# Side-chain swaps in a minibinder against a Flavobacterium thioredoxin-like protein

Target, a thioredoxin-like protein from Flavobacterium: MKNMTLVLLFVATMPGYSQTWKTNLKDAFKEASVSGKEVLLFFSVSETCETCDQLEEKVFKSPAFRDFASENYILVKQDFNSGKSDNMEENLLIVEKYNKDGFFPLVVVINKNTKVLGQIGVYKNESPSEYVAKLQSFSKT

Starting binder, 66 residues: QDALDRIRALLFRFLKSDDEDLDAAAEELEGISKEFEGITDERDRKSFRFWLENLVTLIERKRRRQ

In silico complex, binder last:
Amino acid sequence: MKNMTLVLLFVATMPGYSQTWKTNLKDAFKEASVSGKEVLLFFSVSETCETCDQLEEKVFKSPAFRDFASENYILVKQDFNSGKSDNMEENLLIVEKYNKDGFFPLVVVINKNTKVLGQIGVYKNESPSEYVAKLQSFSKT
Amino acid sequence: QDALDRIRALLFRFLKSDDEDLDAAAEELEGISKEFEGITDERDRKSFRFWLENLVTLIERKRRRQ
């Protein structure tokens, strides 16, 4: 019985880092179109941008964000962490469209019809629930 | 702030154009880069570095294709 309980806890309590972040925005819009979810697009420079890393650790890995996001978003991360990519030109065109000023972090919420509903710029150490409340406000209009 | 507008415009023009005058692009970038030392806002400096790194890499990739 103890082993069964451990297995159930392991399955039911997957680590908070298990939610899926896509890297391909076109695939995210296809999935959003099927599911009716919105797209959350996160622009980051991991390991160089301290506030990007803090946003990820304090908010995106939190239970409050994870629960809210699983019901509402297809998650996309555009991460410019010094690695080169064969898709560099495509990624820069995405920056032109959704992060024209080139600031990091930037979080953009986009509906399935590619309309921007809102964005959140610099991370100001909001709690997970405060951050989720900002995200929720974009869908009311 | 003028330097940020110019480096963004150069990158997006270069990205969207089949114009591959890479030496002219590098020369224009060199001129813009001299203005970086006058940028004191840390967010603006980080943004300028982002554009600079990507534009340099893009120019280098296009040179290899020639």

The site on the target comprised a helical stretch (M88, E89, L92, L93, V95 and E96) and loop residues on either side of it (F80, K84 to D86, and K100 to F104). The binder approached it with the first and third of its three helices. All structures and effects on binding described here were computed, and none was measured. Each trial was made from the best design so far and compared with it.

## Contacts around the target's K100 to F103 loop

Trial 1 tested S47->A in binder helix 3, and the resulting binder was predicted to match the best design so far, which was still the starting sequence. The serine had formed a hydrogen bond to the backbone of target D101 and rested against target F103. Alanine, lacking the hydroxyl, kept only the F103 contact. Elsewhere, binder R8 gained a salt bridge to target D101, and binder T57 lost touch with target K84. The hydrogen bond thus appeared dispensable, or was offset by the new bridge. The swap was not kept.

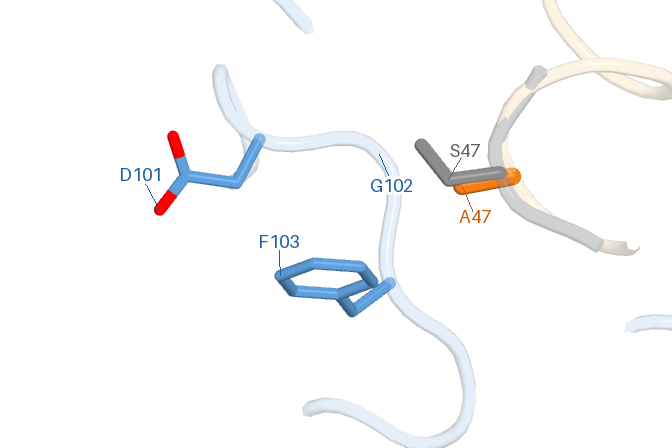
The S47->A swap beside target D101, G102 and F103, with the old side chain in gray, the new one in orange and target residues in blue. The close-ups each come from a single predicted structure, whose polar contacts are dashed; only those that persist from model to model count as bonds in the text.

For trial 2, W51->K in helix 3, the model expected binding to fall. The tryptophan had lain across target V95, K100, D101 and G102. Lysine instead made a salt bridge to target E96 and a hydrogen bond to the backbone of target K100. Binder K16 lost its own bridge to E96, while R8 and T57 changed as in trial 1. The lysine may therefore have merely replaced an existing charge pair while giving up a broad aromatic surface. W51 was retained.

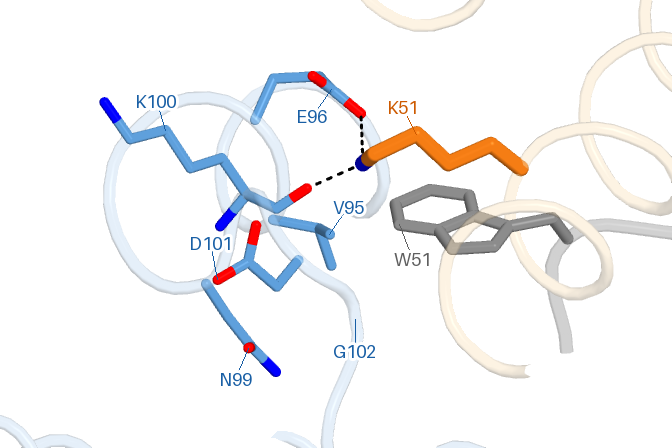
The W51->K swap with target V95, E96 and N99 to G102.

## Helix 1 and the near end of helix 3

Trial 3 made the swap L15->Y in helix 1, which was predicted to bind far worse than the best design so far. The leucine had sat against target E89, L92 and L93, on the side of the target helix. With tyrosine the model could not place the binder reliably, so no new contacts could be assigned. A long, rigid ring with a polar tip may have been too bulky where the helices met. The swap was discarded.

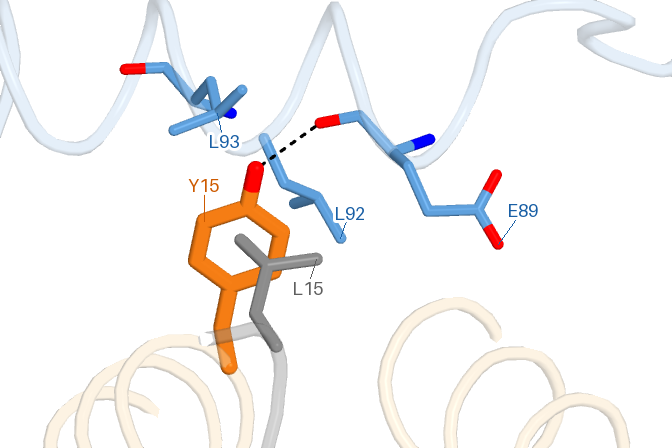
The L15->Y swap with target E89, L92 and L93.

With R8->P, F12->W, L15->F and D44->E in place in trial 4, predicted binding was again far worse. In helix 1, R8 had touched target D101, F12 had touched target E96, and L15 had met target E89, L92 and L93. D44, in helix 3, had only grazed target F103. The variant had no dependable docked arrangement. Proline tends to disrupt helices, and another ring at position 15 echoed trial 3, but the loss could not be assigned to any one swap. None was kept.

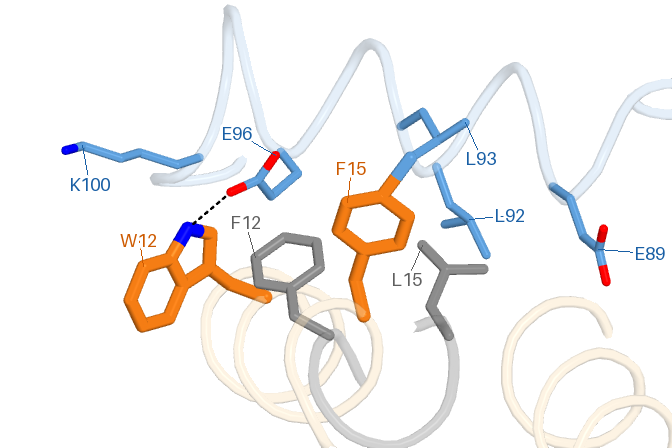
The L15->F and F12->W swaps with target E89, L92, L93, E96 and K100.

In trial 5, the binder with R43->K in helix 3 was predicted to underperform the best design so far by a wide margin. The arginine had lain against target F103, whereas the lysine variant could not be docked with confidence. Lysine keeps the positive charge but lacks the flat guanidinium group that can stack on an aromatic ring. The known contacts did not, however, explain so large an effect. R43 was retained.

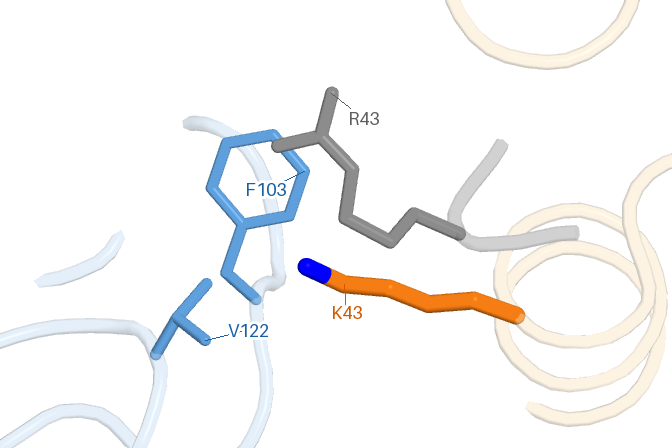
The R43->K swap with target F103 and V122.

For trial 6, which combined F12->R, R43->I, W51->Y and T57->E, the model expected binding to fall. Arginine at 12 kept the contact with target E96 and added a salt bridge to it. Isoleucine at 43 still touched target F103, so that contact did not strictly require arginine. Tyrosine at 51 touched target D101 and G102 and hydrogen-bonded to the backbone of target K100 and G102, but no longer reached target V95. Glutamate at 57 met target K84 and M88, as threonine had.

Binder R8 gained a bridge to target D101, binder K16 lost its bridge to target E96, and binder R64 was no longer near the like charge of target K84. The new polar contacts brought no net benefit, although the swap responsible for the decline was not isolated. The set was discarded.

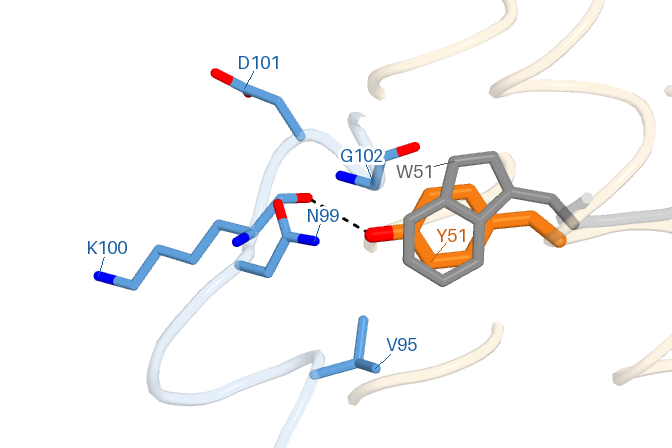
The W51->Y swap with target V95 and N99 to G102.

## The target helix from E89 to E96

Trial 7 introduced K62->R near the end of helix 3, which was predicted to bind better than the best design so far. The lysine had made only marginal contact with target E89, whereas arginine formed a salt bridge with it. The longer reach of arginine and its ability to donate hydrogen bonds over a wider arc probably suited this carboxylate. Binder R64 also ceased to lie close to target K84, which may have eased repulsion. The swap was carried forward.

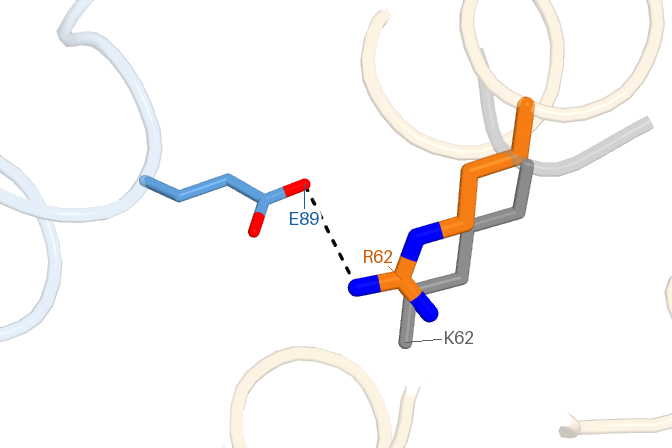
The K62->R swap with target E89.

With F12->M in helix 1, the binder of trial 8 was also expected to bind the target better. Phenylalanine had touched target E96, and methionine reached target L93 as well. Binder L11 came against target L92, binder R43 formed a salt bridge with target D101, and binder K46 met target F103. In exchange, binder K16 lost its bridge to target E96, and binder W51 lost contact with target G102. A flexible nonpolar chain may have let helix 1 settle more snugly against the target's leucines than the ring had allowed. M12 was carried forward with R62.

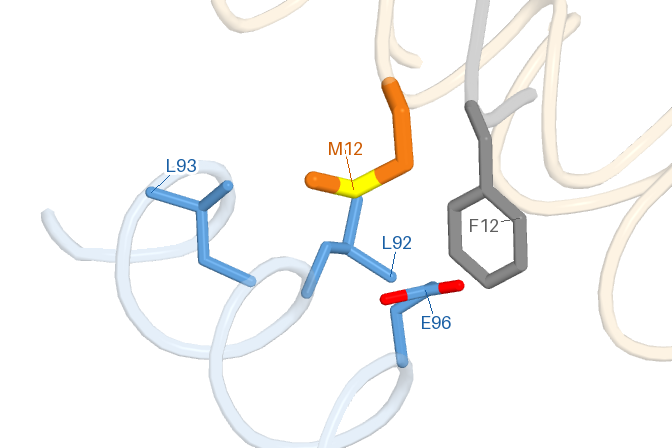
The F12->M swap with target L92, L93 and E96.

## Along helix 3 and its neighbors

In trial 9, the binder with R64->A was predicted to match the best design so far. By this stage the arginine, near the end of helix 3, made no persistent contact with the target, and neither did alanine. Binder R8 picked up a contact with target K100, without evident benefit. The swap was not kept.

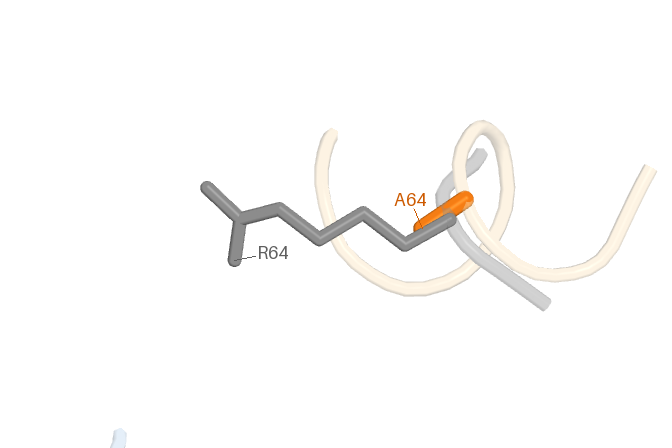
The R64->A swap, with no target residue near enough to be drawn.

For trial 10, which combined L15->V, S47->A, W51->F and N54->Q, the model expected binding to rise. Valine at 15 preserved leucine's contacts with target E89, L92 and L93 using a smaller side chain. Alanine at 47 kept target F103 but gave up target D101, including the backbone hydrogen bond. Tryptophan at 51 had by now been touching target V95, E96 and K100 and hydrogen-bonding to the K100 backbone, whereas phenylalanine lay against target D101 and G102. Glutamine at 54 kept target M88 and L92 but lost asparagine's contact with target F80 and its hydrogen bond to target S82.

Elsewhere, binder R8 came against target K100 and hydrogen-bonded to its backbone, and binder K16 reached target L93. Binder R43 lost its bridge to target D101, and binder K46 and F50 lost touch with target F103 and G102, respectively. Smaller side chains at 15 and 51 may have allowed a better fit, but no single swap could be credited, and S47->A alone had been neutral on the starting sequence. All four were carried forward.

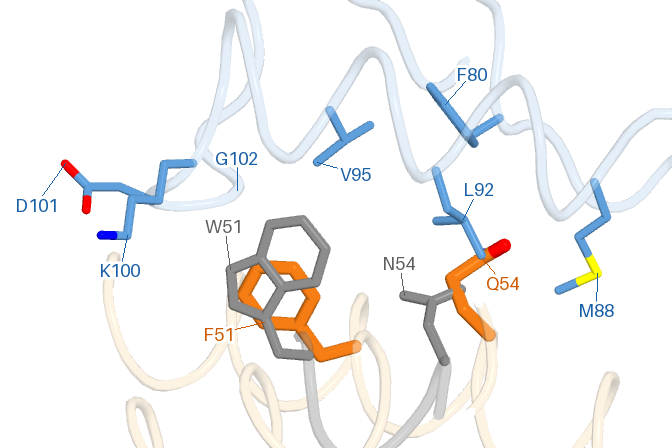
The W51->F and N54->Q swaps with target F80, M88, L92, V95 and K100 to G102.

Trial 11 tested T57->E in helix 3, which was predicted to bind about as well as the best design so far. Threonine had touched target K84 and M88. Glutamate kept only M88 and formed no salt bridge with K84 despite the opposite charge, perhaps because exposed, flexible side chains are readily satisfied by water. Binder R61 gained a hydrogen bond to the backbone of target G83. T57 was retained.

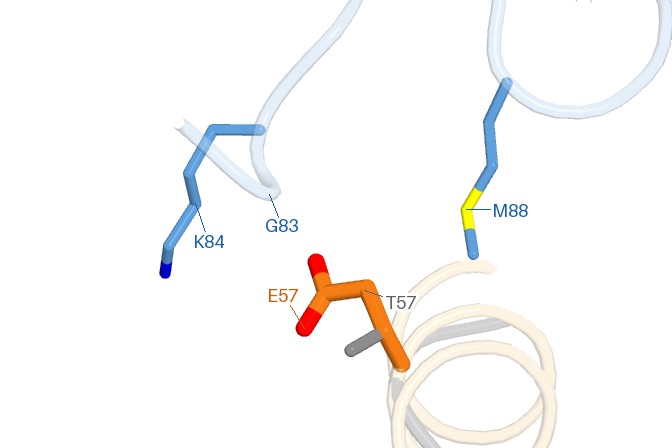
The T57->E swap with target G83, K84 and M88.

## Positions across all three binder helices

With S17->D, F36->E, K46->E and V56->I in place in trial 12, predicted binding was about the same. These positions lay in the loop after helix 1 (17), in helix 2 (36) and in helix 3 (46 and 56). None engaged the target consistently before or after the swaps, which probably explained why the added negative charge mattered little. Binder R8 no longer rested against target K100. The set was not kept.

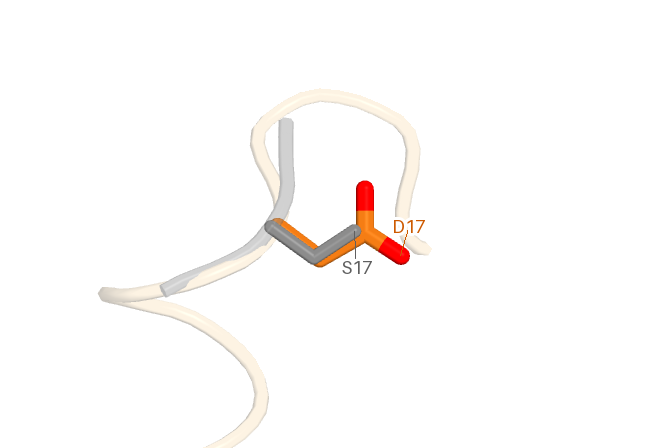
The S17->D swap, with no target residue within drawing range.

In trial 13, the binder with R61->I in helix 3 was predicted to fall far short of the best design so far. Arginine had donated a hydrogen bond to the backbone of target S85. Isoleucine, which is shorter and has no side-chain donor, only brushed target M88. The binder shifted on the target, and binder R8 lost its contact with target K100 at the other end of the site. This suggested that the bond to S85 helped to set the position of the whole binder. R61 was retained.

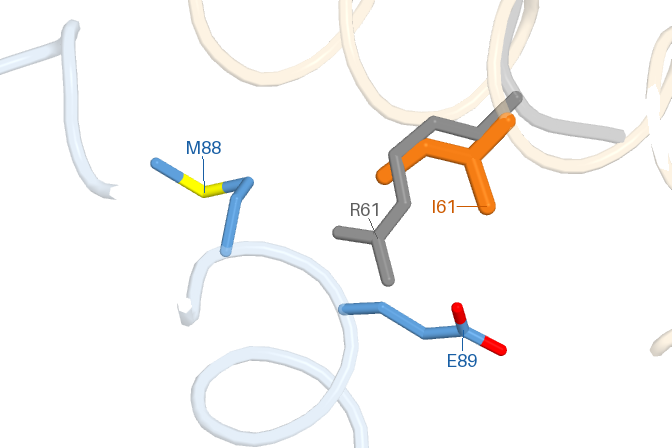
The R61->I swap with target M88 and E89, with the old binder superimposed on the new pose.

For trial 14, E27->R in helix 2, the model expected binding to hold. Neither side chain had a lasting contact with the target, so the charge reversal probably had no partner to affect. The swap was not kept.

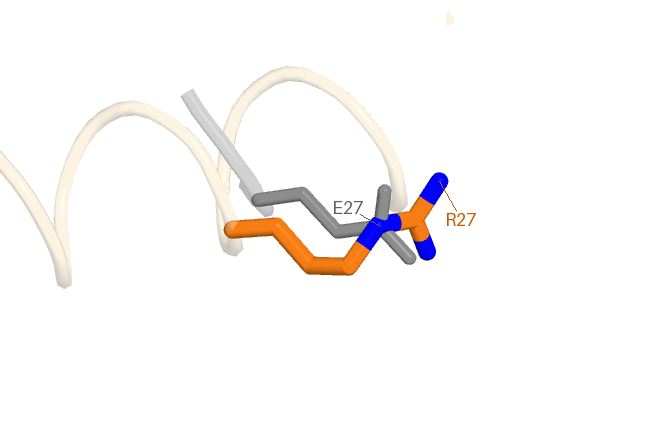
The E27->R swap, with no target residue close enough to appear.

Trial 15 revisited R64->A, now in the presence of the trial 10 swaps, and it was again predicted to bind about as well as the best design so far. As in trial 9, neither residue engaged the target consistently. R64 was retained.

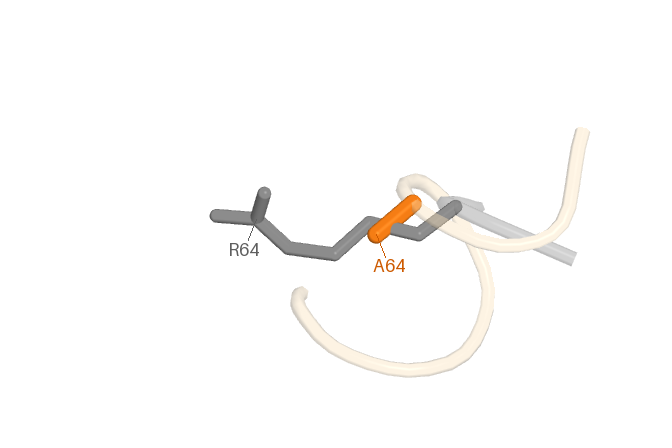
The R64->A swap of trial 15, with no target residue near enough to be shown.

With R6->Q in helix 1, the binder of trial 16 was expected to bind the target about the same. Neither arginine nor glutamine made a regular contact with the target, consistent with a position outside the interface. The swap was not kept.

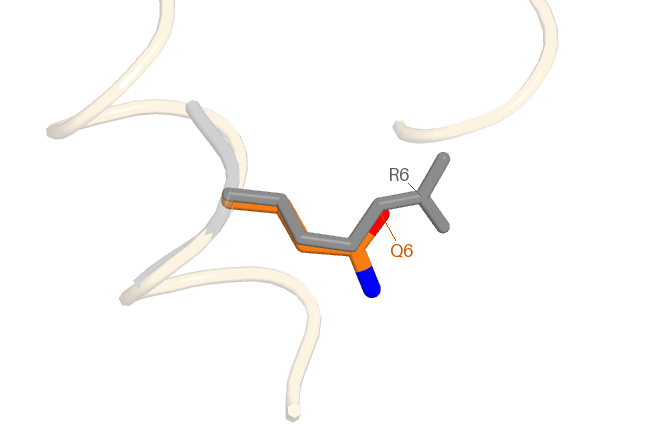
The R6->Q swap, with no target residue in range of the drawing.

## The whole interface

The best design overall was that of trial 10, which carried F12->M, L15->V, S47->A, W51->F, N54->Q and K62->R. It was predicted to bind far better than the starting binder, and its interface was modelled with confidence.

Final binder: QDALDRIRALLMRFVKSDDEDLDAAAEELEGISKEFEGITDERDRKAFRFFLEQLVTLIERRRRRQ

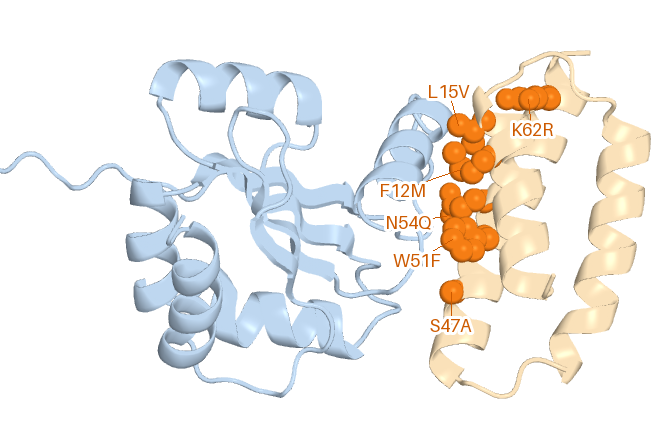
The final complex, with the target in pale blue, the binder in pale orange and side chains that differ from the start as orange spheres.

The predictions favored aliphatic side chains against target L92 and L93, supplied by binder L11, M12 and V15. Methionine at 12 improved predicted binding on its own, and position 15 accommodated leucine or valine. On helix 3, the favored design placed aromatic rings at 50, against target F80, V95 and F104, and at 51, against target D101 and G102. Binder R43 and a small residue at 47 met target F103, while binder Q54, T57 and L58 covered target M88.

Around this center, the predictions favored arginines at 61, bonded to the backbone of target S85, and at 62, paired with target E89. In the final model, binder R8 also bonded to the backbone of target K100, and binder K16 paired with target E96.

The predictions argued against tyrosine, and possibly any ring, at 15, against lysine at 43 or 51, and against isoleucine at 61. A new salt bridge was no guarantee of a predicted gain, as the variants in which a new bridge to target E96 replaced that of binder K16 fared worse. Swaps at positions that did not touch the target left predicted binding essentially unchanged.